The target is an MmcQ/YjbR family DNA-binding protein from Caulobacter.

Target sequence: MTPEAFRKLVLSFPRAREREVLGTREYRVRDRAFATWGWPQDGWITVKVPASEQEAFIRRYAACQSIPGRPGVMRLYLADVEENDIRPVVDAAWKLAVALD

Starting nanobody, numbered sequentially along the chain: EVQLVESGGGLVQPGGSLRLSCAASGSTITDYTMAWYRQAPGKGRELVAGIGVLGSTKYADSVKGRFTISRDNAKNTLYLQMNSLRPEDTAVYYCAFRYLSLGSRPSRVYWGQGTLVTVSS

In silico complex, binder last:
């Protein structure tokens, strides 16, 4: 999917806001960032889900990759994913940010 | 407690070159998005060049082809090679590091104190 489609998807979640940080986009609820675009580099996104749910996402979606030392954090190359595949991941990330709030 | 120290600024004639360095202490730089910003007198701070965690680079249009951002993870240091310098490149140059912080705390950006570059005949 495109970076603009991803942006629209993430901002469709209640209270989600976008911030530019050093040429990347950060998506947060209040002070809790739950998704990014442009990390670890352009074309990539990251999401933070509950660590207990991470393995199920990786098993279901080949595009989900773990990041060593960062439980619950996954990265995806955005061009390799479709909206219907990424929406459950973004929903889980948003729910975690709201719950920790 | 990441501390950033810029160096390599100075006075140079138009067409000259300088290499800026930003030495980091208190953390390794492998997990950071890093950038150089500059601020000319009476102007806002602007992005000059950025480098992602996996090494992708970005440049302001005004510096493309003249400036090169790089890093040395073993030396924990960010660099900016500046060639074909022009008077409009005169500014205080700052390095900035951002650690990705998802779900635990707000993202934080660490700034250096700056190094002055003056391009004048």
């Amino acid at each position: 999917m495109t970076p603009e489609a991803f942006r629209k998807l993430v901002l469709s979640f209640p209270r989600a806001r976008e911030r530019e940080v050093l040429g990347t986009r950060e998506y947060r609820v209040r002070d809790r960032a739950f998704a990014t675009w442009g990390w670890p580099q352009d074309g990539w996104i990251t999401v933070k889900v509950p660590a207990s749910e991470q393995e199920a996402f990786i098993r279901r979606y080949a595009a989900c990759q773990s990041i060593p030392g960062r439980p619950g954090v996954m990265r995806l190359y955005l061009a390799d994913v479709e909206e219907n595949d990424i929406r459950p991941v973004v929903d889980a990330a948003w729910k975690l940010a709201v719950a920790l709030d | 407690e990441v501390q950033l120290v810029e160096s390599g600024g100075g006075l140079v004639q138009p067409g000259g070159s300088l290499r800026l360095s930003c030495a980091a202490s208190g953390s390794t730089i492998t997990d950071y998005t890093m950038a150089w910003y500059r601020q000319a007198p009476g102007k806002g701070r602007e992005l000059v060049a950025g480098i992602g965690v996996l090494g992708s680079t970005k440049y302001a249009d005004s510096v493309k082809g003249r400036f090169t951002i790089s890093r040395d993870n073993a030396k924990n240091t960010l660099y900016l090679q500046m060639n074909s310098l022009r008077p409009e490149d005169t500014a205080v140059y700052y390095c900035a590091f951002r650690y990705l912080s998802l779900g635990s705390r707000p993202s934080r950006v660490y700034w250096g104190q700056g190094t002055l570059v003056t391009v004048s005949s």

All structures and outcomes here come from computation, and none has been measured in an experiment.

Round 1 makes two mutations in the starting nanobody, our first reference: G52->K in CDR2 and L102->M in CDR3. G52 only grazes the target's P40, while L102 rests on the target's A33, F34, T46, V47, K48 and V73. The double variant is predicted to bind more strongly, and it becomes the reference.

K52 forms a salt bridge with the target's D42, hydrogen bonds to the backbone of G23 and G38, and lies against G23 and Q41. M102 occupies much the same patch as the leucine, trading A33 and V73 for A35 and T36. A long, positive side chain seems well suited to this cluster of backbone oxygens and an acid, though the flexible methionine may share the credit.

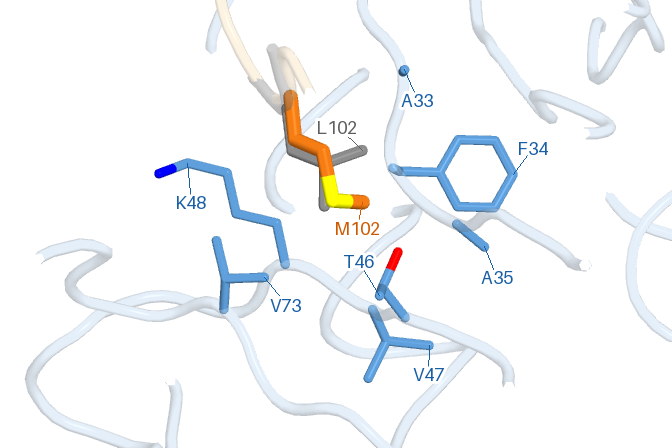
L102->M beside the target's F34, T46, V47 and K48, with the old side chain gray, the new one orange and target residues blue. In every panel, a dashed line is a polar contact in that particular model; only those that persist from model to model count as bonds in the text.

Round 2 combines L54->F in CDR2 with L100->Q and R105->Y in CDR3. L54 lies against the target's P40 and Q41, L100 sits on its W39 and R70, and R105 hardly reaches its D31. When these mutations are applied, contact with the target is expected to weaken, so the reference stands.

F54 and Y105 touch what their predecessors did. Q100 keeps W39 and a backbone hydrogen bond to R70, but both it and the binder's Y99 stop packing against R70. A polar amide may cover this surface less well than leucine, although that mutation is not tested alone.

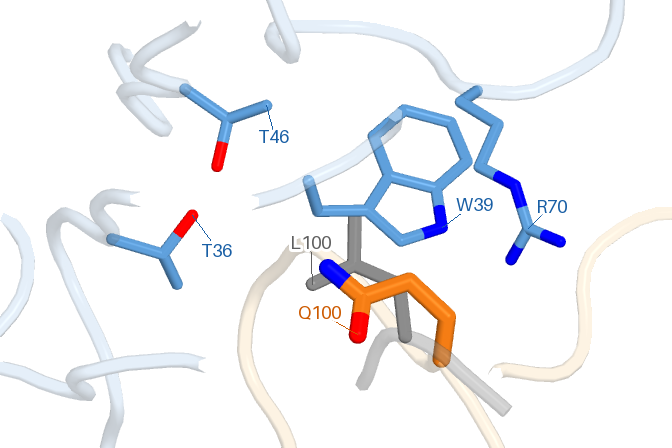
L100->Q with the target's T36, W39, T46 and R70.

Round 3 tries K52->V and V53->H in CDR2 with R98->Q in CDR3. K52 holds its polar network around the target's D42, V53 rests on the target's W39 and P40, and R98 lies along V21, L22 and T24 while pairing with E26. Together the mutations make predicted binding far weaker, and they are dropped.

No reliable pose emerges, so there are no new contacts to read. Removing both salt bridges while putting a bulkier ring beside W39 could be responsible, but the effects cannot be separated.

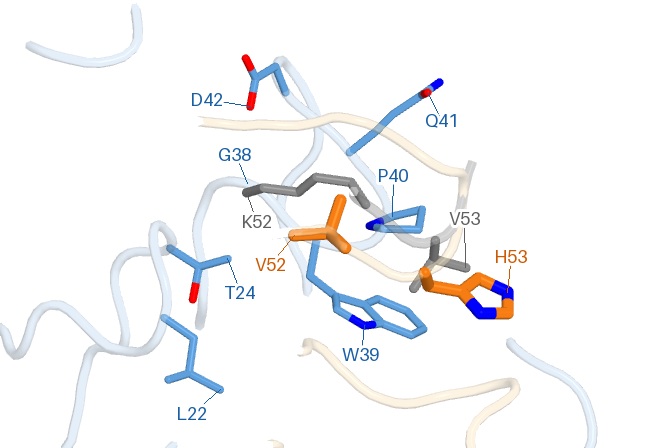
K52->V and V53->H near the target's G38, W39, P40, Q41 and D42.

Round 4 changes one CDR3 residue, S104->R, where the serine just brushes the target's R32. This variant is expected to bind about as strongly as the reference, which stays in place.

R104 lies against R32 and hydrogen bonds to the backbone of the target's L100. It also brings two positive charges together, and that repulsion may cancel what the added contact offers.

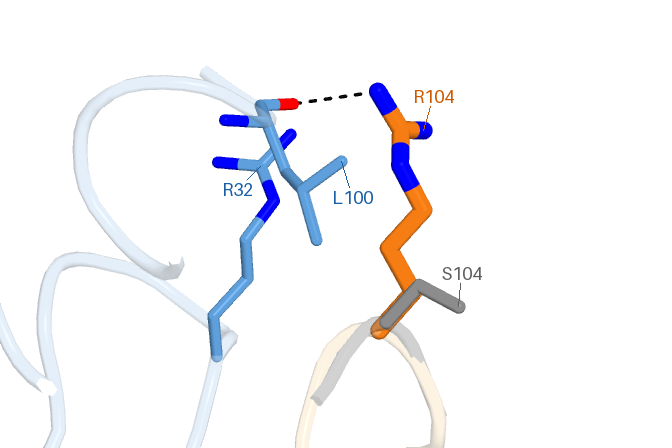
S104->R with the target's R32 and L100.

Round 5 pairs D31->Y in CDR1 with S107->L in CDR3. The binder's D31 forms a salt bridge with the target's R70, and S107 hydrogen bonds to the target's E26. With both applied, modelled contact weakens sharply, and the reference is kept.

The complex cannot be modelled with confidence. Each mutation puts a larger, greasier side chain against a charged partner, so either could be the cause.

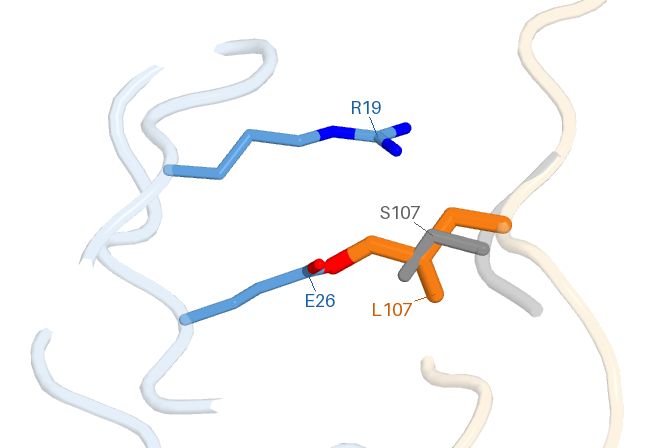
S107->L with the target's R19 and E26.

Round 6 tests D31->N in CDR1 and Y99->F in CDR3. Both old residues meet the target's R70, the aspartate through its charge and the tyrosine by packing. The pair makes predicted binding much weaker and is not carried forward.

Again there is no trustworthy pose. Asparagine keeps the shape of aspartate without its charge, and phenylalanine only removes a hydroxyl. The charge on the binder's D31 is the natural suspect, as this round and the previous one both remove it, but neither isolates it.

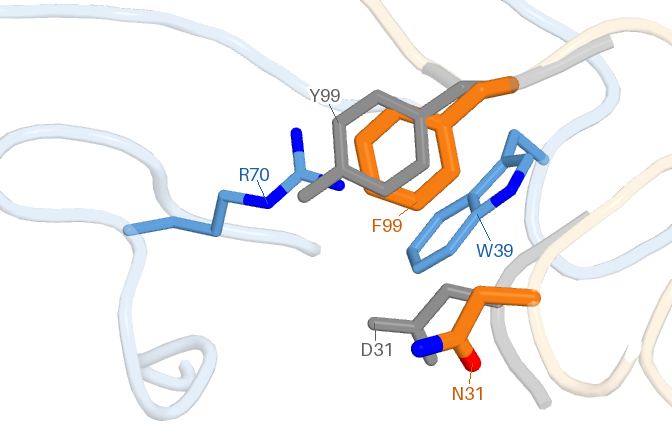
D31->N and Y99->F with the target's W39 and R70.

Round 7 makes K52->P alone, replacing the CDR2 lysine that reaches the target's G23, G38, Q41 and D42. The variant is predicted to bind far less strongly, so the lysine stays.

No dependable binding mode is found. Proline can supply none of the lysine's polar bonds, but neither could the starting glycine, which does give a pose. Its rigid ring may therefore also distort the start of CDR2.

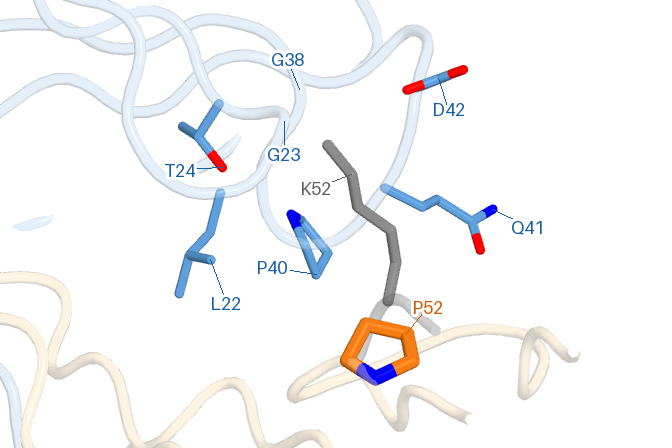
K52->P with the target's G23, G38, Q41 and D42.

Round 8 introduces S104->Y, again replacing the CDR3 serine that skims the target's R32. When it is applied, predicted contact remains about the same, and the reference does not change.

Y104 settles against the target's L100. Since serine, arginine and tyrosine fare alike, this position probably lies at the rim of the interface, where added contact counts for little.

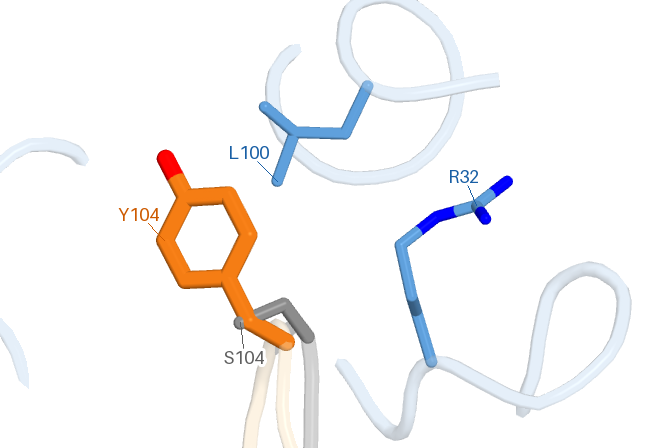
S104->Y shown with the target's R32 and L100.

Round 9 tries G103->H in CDR3, where the glycine makes a backbone-to-backbone hydrogen bond with the target's A33. The mutation makes computed binding weaker and is set aside.

H103 touches the target's R32, K48, L96, A97 and L100, but the bond to A33 disappears and the binder's M102 loses the target's T46. A bulky side chain probably pushes the loop out of its seat. Touching more residues need not mean fitting better.

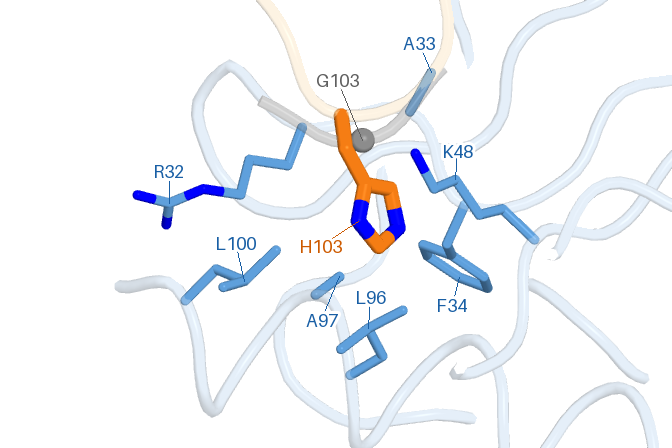
G103->H among the target's R32, A33, K48, L96, A97 and L100.

Round 10 makes D31->P in CDR1, replacing the aspartate that pairs with the target's R70. This variant is predicted to bind less strongly, and the aspartate is retained.

P31 only grazes the target's W39, and the binder's S56 loses a backbone hydrogen bond to the target's Q41. Proline may also reshape the loop, but every replacement tried here removes the negative charge and is predicted to do worse, which suggests that the salt bridge matters.

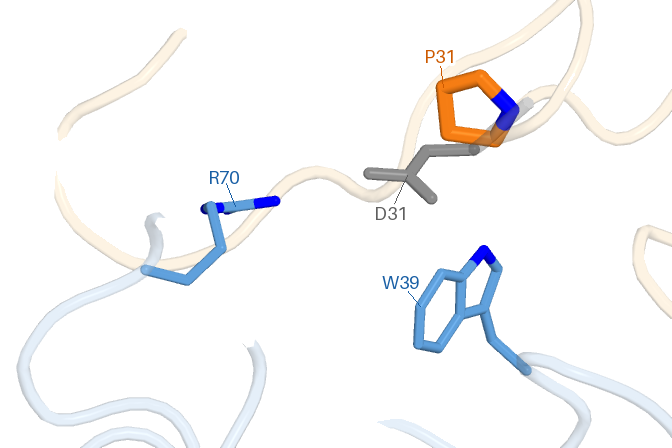
D31->P with the target's W39 and R70.

Round 11 combines S101->N and V109->A in CDR3. S101 has only fleeting contact with the target's A33, while V109 leans on the target's L22. With these applied, contact is expected to stay roughly as strong, and the reference holds.

Neither new residue touches the target steadily. Elsewhere, the binder's L100 gains the target's T36, while its S56 and S107 lose hydrogen bonds. These shifts apparently balance, and V109 seems a dispensable part of the cover over L22.

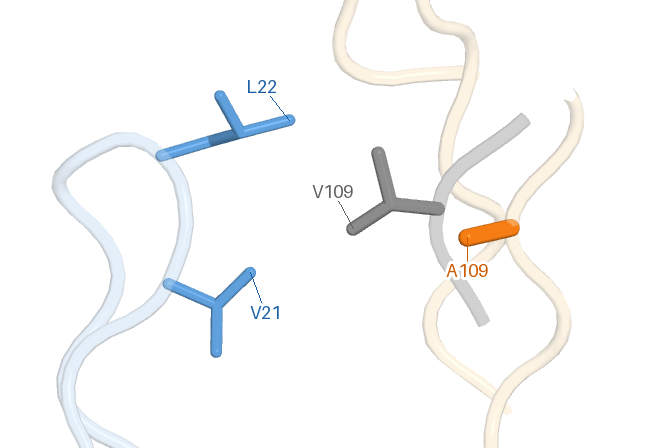
V109->A with the target's V21 and L22.

Round 12 brings together V53->P in CDR2 and Y99->R and S104->R in CDR3. V53 sits on the target's W39 and P40, with a backbone hydrogen bond to P40. Y99 lies against the target's R70, and S104 is just within reach of its R32. The trio makes predicted binding stronger and becomes the new reference.

P53 still rests on W39 and P40 but gives up the hydrogen bond. R104 lies against R32, and R99 sits near the like charge of R70. The binder's K52 and L100 add packing on the target's G38 and T36, respectively. S104->R was neutral alone, so the gain more likely involves the other two mutations. Proline might stiffen CDR2 in a useful shape, but the contacts offer no clear explanation.

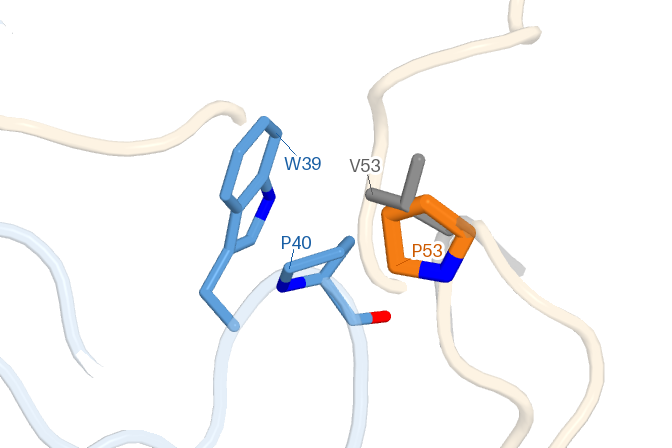
V53->P with the target's W39 and P40.

Round 13 tests S101->F in CDR3, where the serine lightly touches the target's E26, A33 and T36. The variant is expected to bind much less strongly and is discarded.

F101 scarcely meets A33, and the binder's M102 again loses the target's T46. These small changes do not account for so large a drop. As asparagine was tolerated in round 11, the ring may simply be too big for the loop to keep its shape.

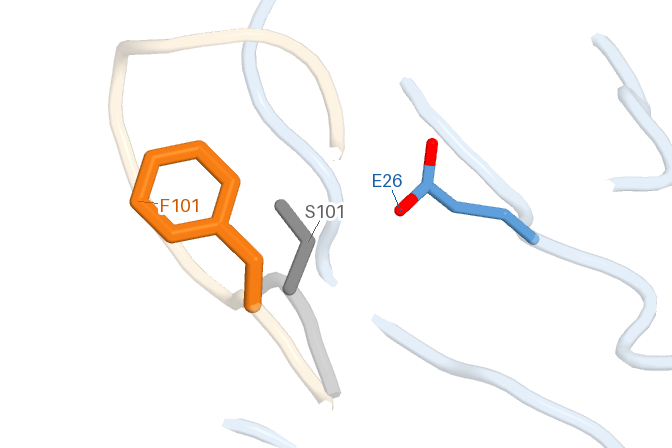
S101->F with the target's E26.

Round 14 makes R98->S in CDR3. The arginine lies along the target's V21 and L22 and forms a salt bridge with its E26. When the mutation is applied, modelled contact strengthens, and this design takes over as the reference.

S98 touches only L22. The binder's S107 now hydrogen bonds to the target's E26 and, through its backbone, to R19, while M102 gains a backbone hydrogen bond to the target's K48. G103 lets go of the target's A33. A smaller residue may allow CDR3 to settle more comfortably, outweighing the lost salt bridge. This also suggests that losing R98's charge does not by itself explain round 3.

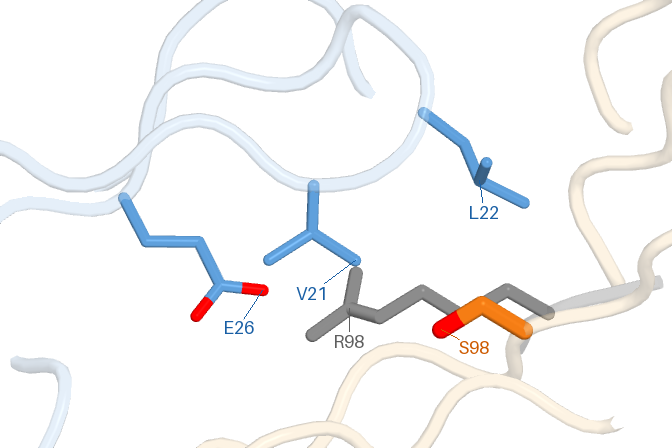
R98->S with the target's V21, L22 and E26.

Round 15 combines K52->V in CDR2 with G103->W and R104->Y in CDR3. K52 bonds to the target's G23, G38 and D42. G103 now only skirts the target's D31, R32 and K48, and R104 lies against R32. These mutations make expected binding far weaker, leaving the reference as it is.

V52 rests on the target's P40 and Q41 without any of the lysine's polar bonds. W103 meets the target's K48 and P71, Y104 makes little contact, and the binder's M102 loses its hydrogen bond to K48. Tyrosine at 104 was neutral earlier, so the likelier causes are the missing lysine and the bulk at 103.

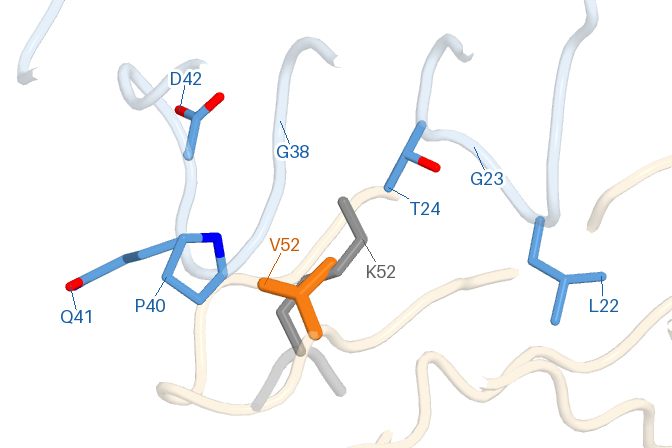
K52->V with the target's G23, G38, P40, Q41 and D42.

Round 16 makes T33->R in CDR1, where the threonine touches only the target's L22. The variant is predicted to bind more strongly, and it becomes the reference.

R33 stretches across the target's V21, L22, T24 and W39, hydrogen bonds to the backbone of V21 and forms a salt bridge with E26. The binder's K58 gives up its salt bridge to the target's D42, while S56 gains contact there. Arginine seems to suit the site because its long stem covers nonpolar surface and its tip reaches the acid that R98 once engaged.

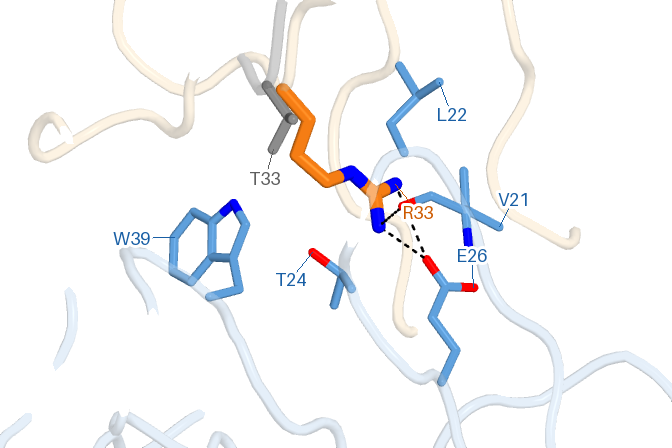
T33->R with the target's V21, L22, T24, E26 and W39.

This design is the best overall and is predicted to bind far more strongly than the start, with a confidently modelled interface. It carries T33->R, G52->K, V53->P, R98->S, Y99->R, L102->M and S104->R.

Final sequence: EVQLVESGGGLVQPGGSLRLSCAASGSTITDYRMAWYRQAPGKGRELVAGIKPLGSTKYADSVKGRFTISRDNAKNTLYLQMNSLRPEDTAVYYCAFSRLSMGRRPSRVYWGQGTLVTVSS

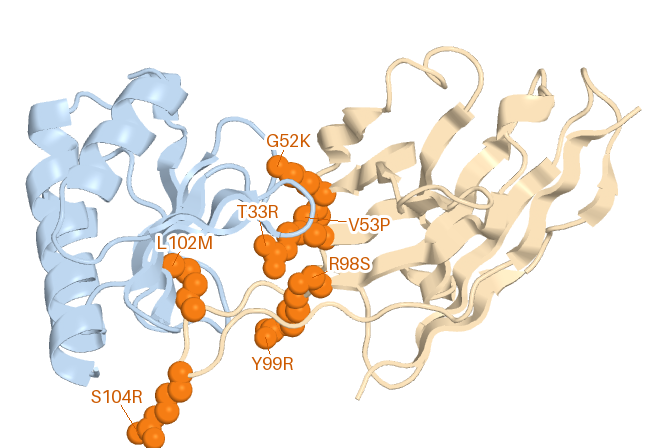
The final complex, with the target pale blue, the binder pale orange and the side chains that differ from the start as orange spheres.

The predictions favor a binder that answers this target's charges from well-placed positions: aspartate at 31 for the target's R70, arginine at 33 for its E26, and lysine at 52 for its D42 and the nearby backbone oxygens. Nonpolar contacts fill in around them. The binder's Y37 and A96 help cover the target's L22, its P53, L54 and L100 lie around W39 and P40, and its M102 sits on the strands bearing F34 and V47.

In CDR3, the predictions favor serine over arginine at 98, a modest side chain at 101 and glycine at 103, with S107 available for hydrogen bonds to the target's R19 and E26. Position 104 appears permissive. They argue against removing the binder's charges at 31 or 52, placing proline at either position, or putting aromatic rings at 101 or 103.